Designing a minibinder against a Bacillota single-stranded DNA-binding protein

The target is a single-stranded DNA-binding protein from Bacillota.

Target sequence: MNTIVLMGRLARDPETKLTSTQKGQTKVSRFPLVVKRNRTSKAFVVMITAYGNNAEFVEKYLEKGIKIALSGELVISQIKDEQTGTASYYTEVIMDNVEFAEAKTKKEESDGFQPAEKRKIPFDIPEELEQEMPFR

Starting binder: GEEEEEEEVRFQAGNLMFFLREYGPEIFKNREELEDFKRRVRRAQRSGDLEELERLMEEFIRRMQ

Structure prediction before any mutation:
Amino acid sequence: MNTIVLMGRLARDPETKLTSTQKGQTKVSRFPLVVKRNRTSKAFVVMITAYGNNAEFVEKYLEKGIKIALSGELVISQIKDEQTGTASYYTEVIMDNVEFAEAKTKKEESDGFQPAEKRKIPFDIPEELEQEMPFR
Amino acid sequence: GEEEEEEEVRFQAGNLMFFLREYGPEIFKNREELEDFKRRVRRAQRSGDLEELERLMEEFIRRMQ
Repeated sequence: MNTIVLMGRLARDPETKLTSTQKGQTKVSRFPLVVKRNRTSKAFVVMITAYGNNAEFVEKYLEKGIKIALSGELVISQIKDEQTGTASYYTEVIMDNVEFAEAKTKKEESDGFQPAEKRKIPFDIPEELEQEMPFR
Repeated sequence: GEEEEEEEVRFQAGNLMFFLREYGPEIFKNREELEDFKRRVRRAQRSGDLEELERLMEEFIRRMQ
């Protein structure tokens, strides 16, 4: 089993392209994800690669600055450094599942639609001391 | 120990060099700045200077954002 879970923000907009395989073309999206290290203020960047339907999601919905949580397969790859002739290694994650980790701020509230599940009066009490009013 | 630090330095330098190849031309103003940054990464790698590699990574992240 090979599964890693990350939460972070996109450092740049994704790059998406079609790549050819023996079975035809598949969409591939790649983006750098900035992840905070546990218990420190330091950050680390990891390349995320998505294929197929995941690549379409990335292309359509993700952009620089968006916070996401994802799971995927950890892959360590080798690249040859042509200046030294030695091998270098880098980490990437092949994205499997993804979700937004942060609520949007403005667009959702400006839409004049009536949400079906929000039929109730939402002001359950922002800061009104929220005492257990058994009834609202 | 020393072996752990050498492995970490090599791994971090490799990741940073990879990102410099992928995004360097887009986030540095000219080739001279990019090549200077690469030289600093390689120097830190050769000297095993993990603190410098971490500083270089932080600077790279700031430039990307």

All structures and binding outcomes described here come from computation, not from experiment.

The first mutant is M17F, in binder helix 1, and predicted affinity rises. The methionine has no consistent partner, while the phenylalanine brushes the target's I79, D81 and S88. Helix 2 also joins the interface: binder R42 forms a salt bridge with target D81 and rests against Q83, and binder Q45 hydrogen bonds to S88. The ring's own contact is light, so it may work partly by settling these neighbors into place. M17F becomes the parent sequence.

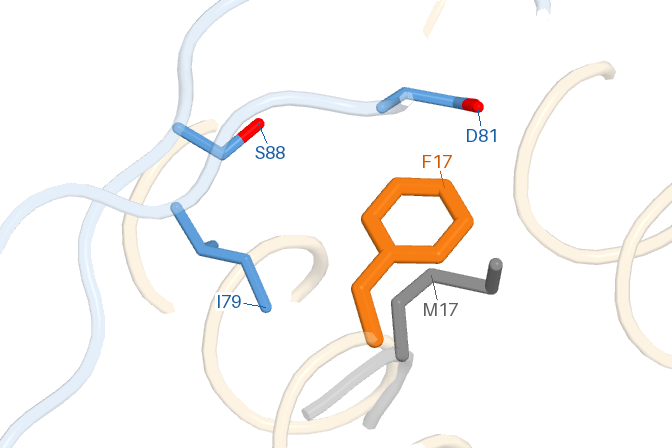
M17F beside target I79, D81 and S88, with the old side chain in gray, the new one in orange and target residues in blue. Each close-up shows one of several predicted models, with close polar atoms joined by dashes; the description keeps to bonds found in a majority of the models.

With Y23A+E26K, predicted binding is much weaker than for the parent sequence. Binder Y23 normally lies against target R12, P32 and M47, while E26 pairs with R12, and the mutant has no reliable binding mode. Lysine could relieve the repulsion between E26 and the target's E15, but it also puts a positive charge by R12, just as alanine removes the ring. Either replacement could be responsible, and neither is kept.

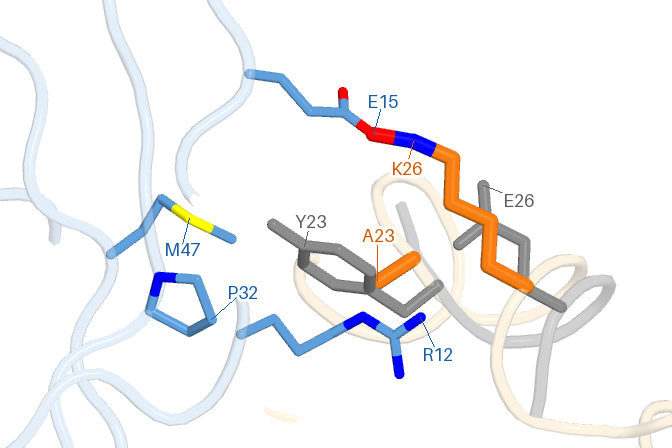
Y23A+E26K with target R12, E15, P32 and M47.

R10Q, in helix 1, underperforms in silico. The binder's arginine leans on target Y89, and the two residues share a backbone hydrogen bond. Glutamine only grazes Y89, the bond disappears, and binder F11 loses target T91. Since a side chain takes no direct part in that bond, a shift of the helix seems likely. The parent sequence is unchanged.

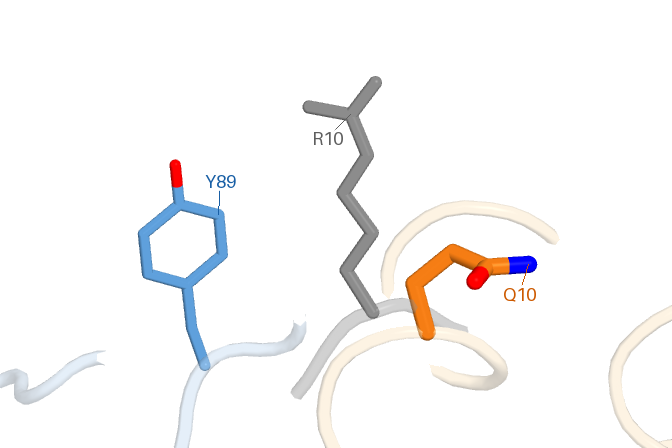
R10Q next to target Y89.

G14W is predicted to impair binding severely. This helix 1 glycine sits just off the target's I79, S88, Y89 and Y90, and with tryptophan there the binder cannot be placed with confidence. What looks like an empty space is probably where the helix comes close to the target's strand, leaving no room for an indole. Glycine stays.

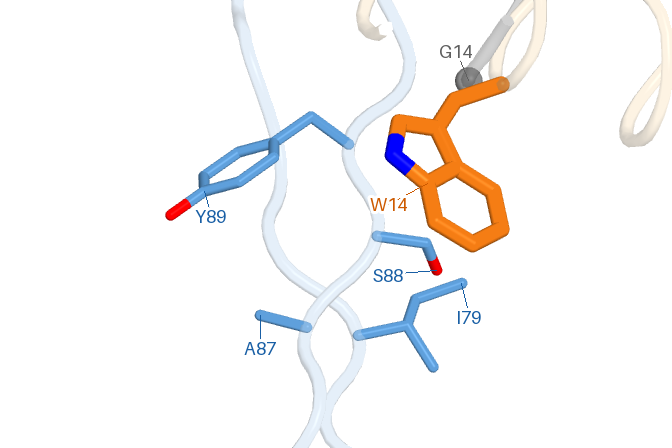
G14W among target I79, A87, S88 and Y89.

For F19A, predicted affinity falls sharply. Binder F19, also in helix 1, covers a hydrophobic patch made of target P32, V45, V46 and M47, whereas alanine holds on to none of it. Further away, binder R42 lets go of target Q83 and binder M64 leaves target V45. This suggests that the ring anchors the binder as a whole, and it is retained.

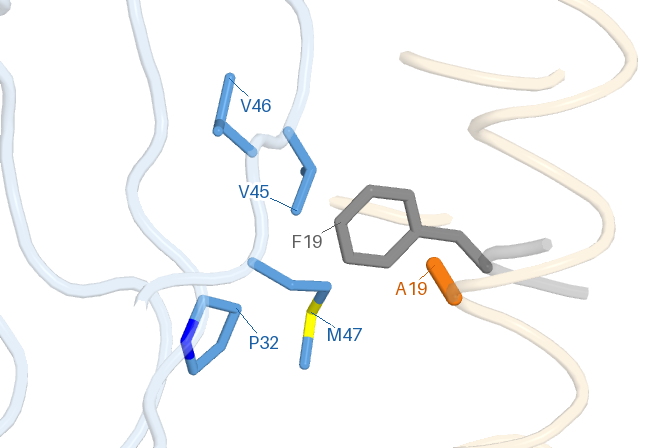
F19A with target P32, V45, V46 and M47.

F11L+E54D is expected to hurt binding. In the parent sequence, F11 on helix 1 spans target I76, Y89 and T91, but leucine reaches only Y89. On helix 3, E54 forms salt bridges with target R37 and K42, and the shorter aspartate keeps only K42. Binder R42, Q45 and I61 lose contacts too. Both replacements preserve the general chemistry while giving up reach, though their effects cannot be separated, and both are dropped.

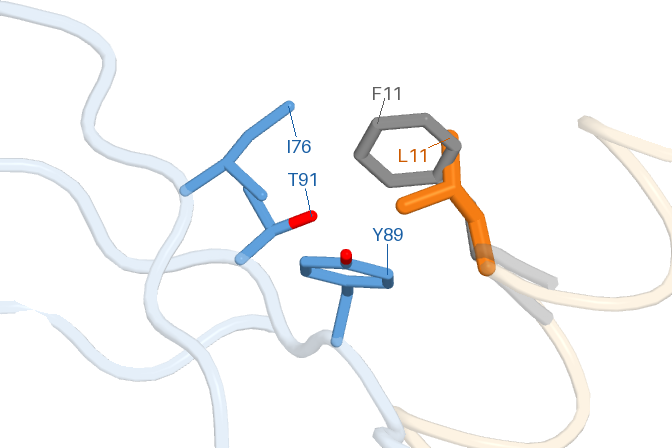
F11L with target I76, Y89 and T91.

Y23S+E58A underperforms by a wide margin in silico and is set aside. No dependable complex emerges. Serine is too small to reproduce the tyrosine's contact with target R12, P32 and M47, while binder E58, in helix 3, only skims target K42 to begin with. That makes Y23 the likelier cause, although it is never replaced alone.

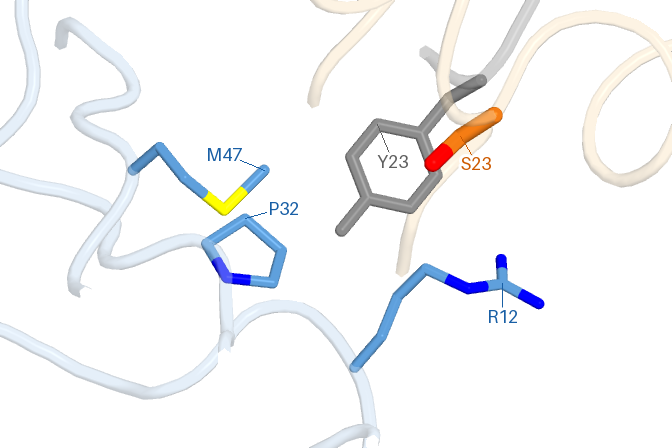
Y23S with target R12, P32 and M47.

When the replacement is R10Y, predicted binding is far weaker. The new tyrosine does sit against target Y89, but the backbone hydrogen bond is gone. Binder F11 also comes away from target I76, R42 from Q83, and Q45 from S88. Pairing two aromatic rings apparently does not make up for disturbing the surrounding fit, so the parent sequence stands.

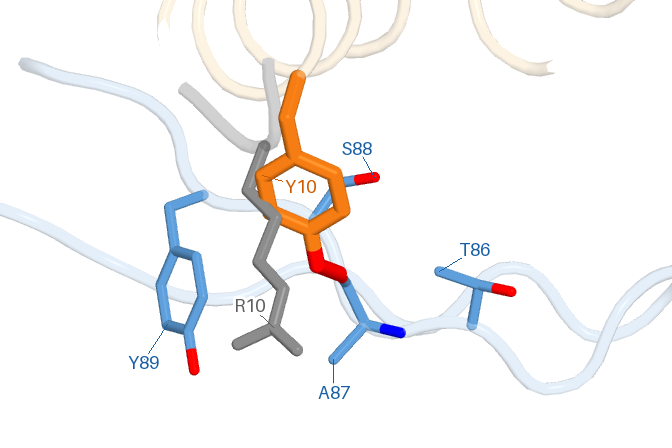
R10Y alongside target T86, A87, S88 and Y89.

F11H+N15H is expected to hurt considerably. Like leucine, histidine at binder position 11 keeps target Y89 but loses I76 and T91. One helical turn along, N15 rests on target Y90 and hydrogen bonds to the backbone of T91. Histidine preserves both and adds packing against T91, but the backbone bond between position 15 and Y89 disappears. Either the smaller, more polar ring at 11 or the bulkier residue at 15 could be the problem, and neither goes forward.

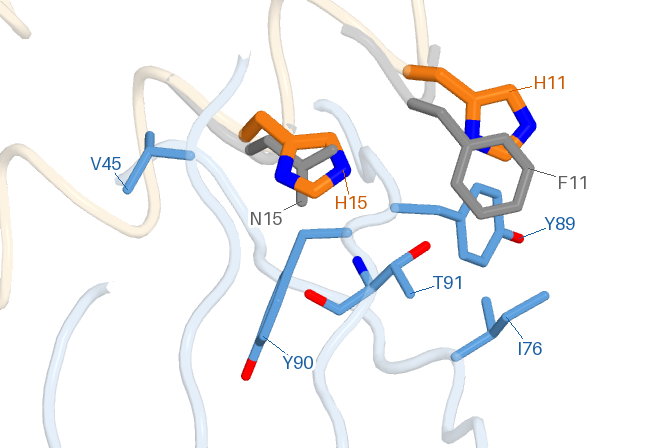
F11H+N15H with target V45, I76, Y89, Y90 and T91.

With F11Y+E22A, predicted affinity falls steeply, and the parent sequence is kept. Tyrosine adds just a hydroxyl, yet it too contacts only target Y89. Binder E22, in helix 1, lightly touches target R30 and M47, and alanine gives that up. E22A may share the blame, but the repeated loss of I76 and T91 suggests that position 11 suits phenylalanine quite specifically.

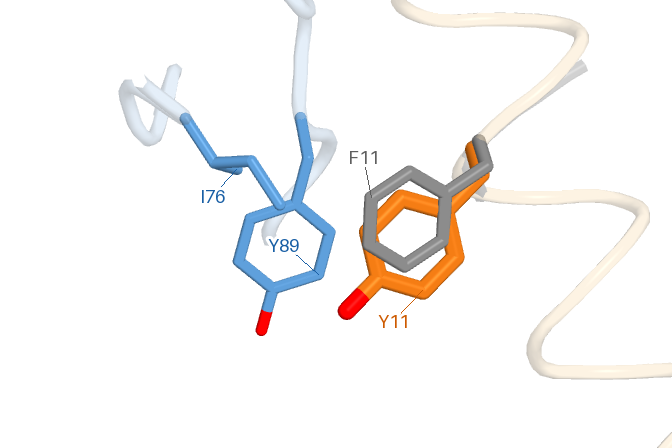
F11Y with target I76 and Y89, the old binder superimposed on the new pose.

N15L is predicted to impair binding greatly and is not adopted. The binder moves to a different pose, with the leucine against target K64, G65 and F123 instead of the strand running from Y89 to T91. Leucine is similar in size to asparagine, but its side chain cannot hydrogen bond to the T91 backbone, an interaction that plausibly helps hold the helix in register.

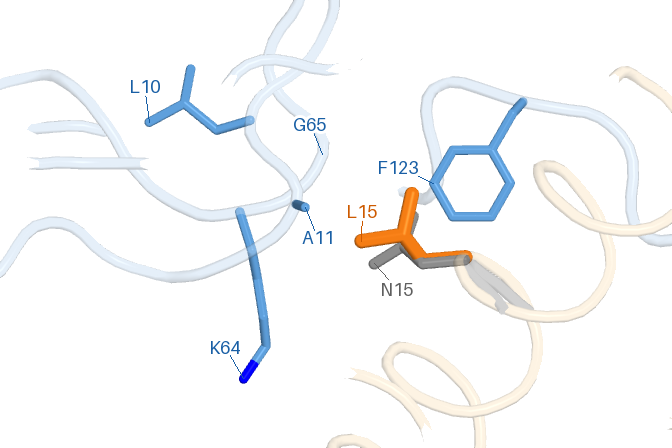
N15L with target L10, A11, K64, G65 and F123, the old binder superimposed on the new pose.

M64Q, at the end of binder helix 3, makes predicted binding much weaker. Methionine nestles against target A11, R12, P32 and V45, and its backbone hydrogen bonds to R12. With glutamine, the position of the binder becomes uncertain. The two side chains are of similar length, so the likely trouble is a polar amide in a largely nonpolar site. The mutant is discarded.

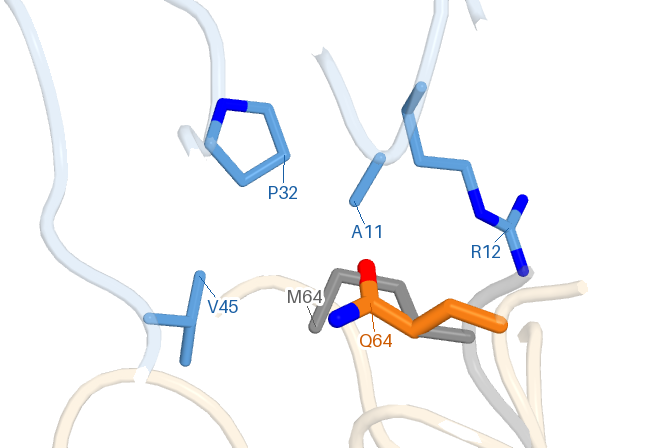
M64Q with target A11, R12, P32 and V45, the mutant superimposed on the earlier design's pose.

R10D lowers predicted affinity and is also left behind. Aspartate makes no lasting contact with the target, so both interactions with Y89 vanish. Binder F11 loses target I76 and T91, and binder R42 loses its salt bridge to D81, although F18 picks up target I79. Again, a replacement at position 10 seems to act partly through the seating of its neighbors.

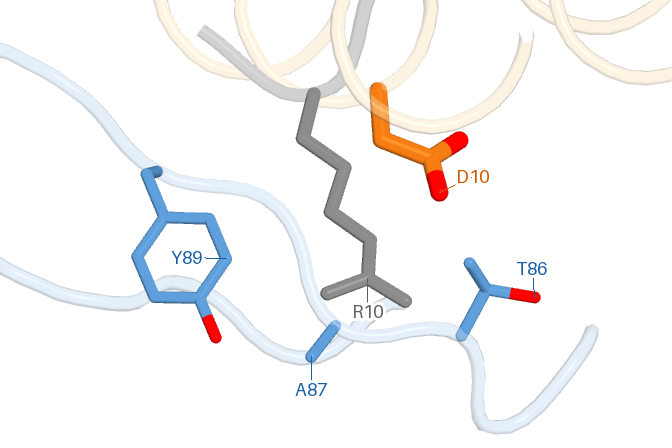
R10D near target T86, A87 and Y89.

F18I underperforms badly in silico. The helix 1 phenylalanine lies against target M47 and Y90, and the isoleucine mutant yields no convincing complex. Hydrophobicity alone seems insufficient here: a shorter, beta-branched side chain probably cannot cover the same surface as a flat ring. F18 remains.

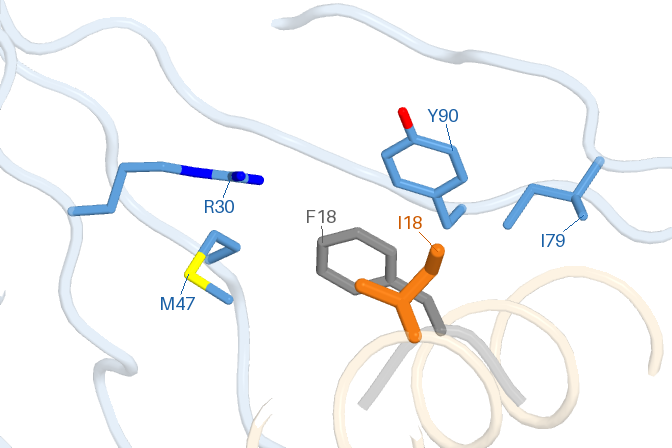
F18I with target R30, M47, I79 and Y90.

M64L is predicted to improve binding. Leucine keeps the packing against target A11, R12 and P32 and the backbone hydrogen bond to R12, while giving up V45, so the contacts alone do not explain the gain. One possibility is that leucine supplies the nonpolar surface glutamine lacks, with less flexibility to lose than methionine. The parent sequence now carries M17F+M64L.

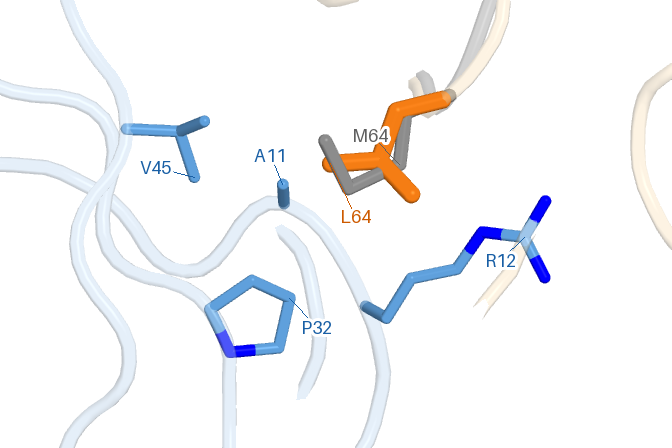
M64L with target A11, R12, P32 and V45.

R10Q+R39N outperforms that parent sequence in silico. This time Q10 keeps the backbone hydrogen bond to target Y89, though not the arginine's packing. In helix 2, R39 has no regular partner, while N39 just reaches target Q83. Binder E26 is no longer close to the like-charged target E15, and binder R42 stops packing against D81 but retains the salt bridge. R10Q alone is unfavorable in the earlier background, but both R39N and M64L have been added since, so the gain cannot be assigned to one replacement. The pair enters the parent sequence.

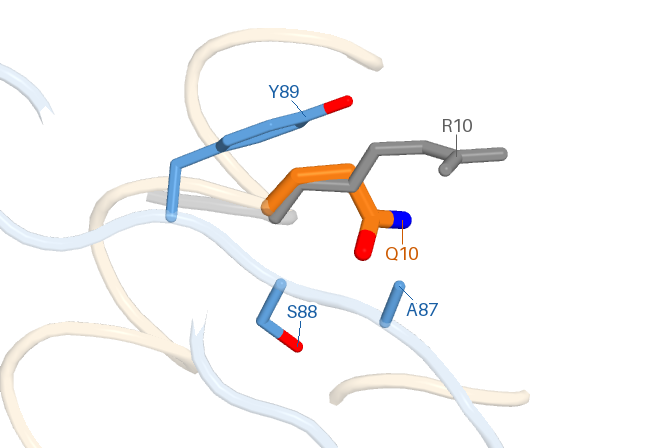
R10Q with target A87, S88 and Y89.

For M57Y+E58D, in helix 3, predicted binding is far weaker. Binder M57 lies on target F44 and V45. Tyrosine keeps F44 but trades the V45 packing for a hydrogen bond to its backbone, and D58 loses the glutamate's faint contacts with target S41, K42 and A43. On helix 1, E8 loses its salt bridge to target R37, Q10 its bond to Y89, and F11 its contact with T91, while E26 moves near E15 again. The pair appears to shift the whole binder, and neither replacement is kept.

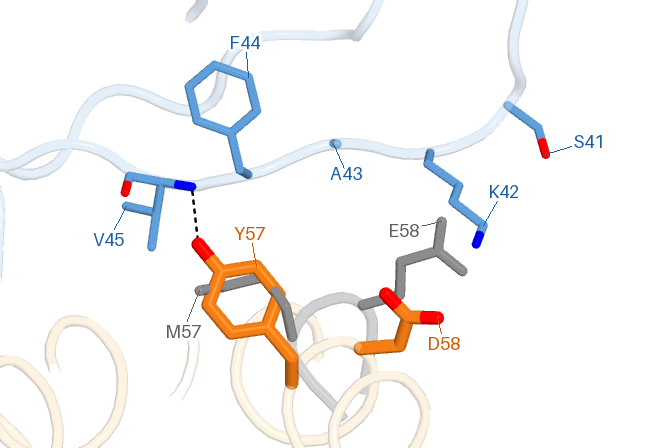
M57Y+E58D with target S41, K42, A43, F44 and V45.

The best design overall is therefore R10Q+M17F+R39N+M64L, with much stronger predicted binding than the starting binder and a confidently modelled interface.

Final binder: GEEEEEEEVQFQAGNLFFFLREYGPEIFKNREELEDFKNRVRRAQRSGDLEELERLMEEFIRRLQ

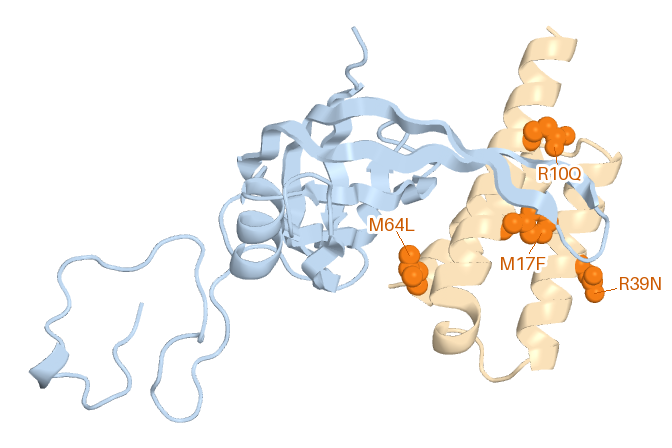
The final complex, with the target in pale blue, the binder in pale orange and the side chains that differ from the start as orange spheres.

For this target, the predictions favor an aromatic face on binder helix 1: F19 on target P32, V45, V46 and M47, F18 on M47 and Y90, and F17 on I79. F11, on target I76, Y89 and T91, and Y23, on P32 and M47, also look important, though both are tested only in paired replacements. Position 14 appears to need a very small residue, and position 15 a hydrogen bond to the T91 backbone, as asparagine provides. At position 10, the backbone bond to Y89 tracks the outcome better than side-chain identity does.

On binder helix 3, the predictions favor a nonpolar residue at 64, with leucine ahead of methionine, alongside M57 and I61 on the target's F44 and V45. Polar contacts surround this core in the best model: binder E8 and E54 with target R37, E54 with K42, E26 with R12, R42 with D81 and Q83, and Q45 with S88. They argue against shrinking the central rings, adding bulk at 14, putting leucine at 15 or glutamine at 64, and accepting a new local contact that unseats the rest of the interface.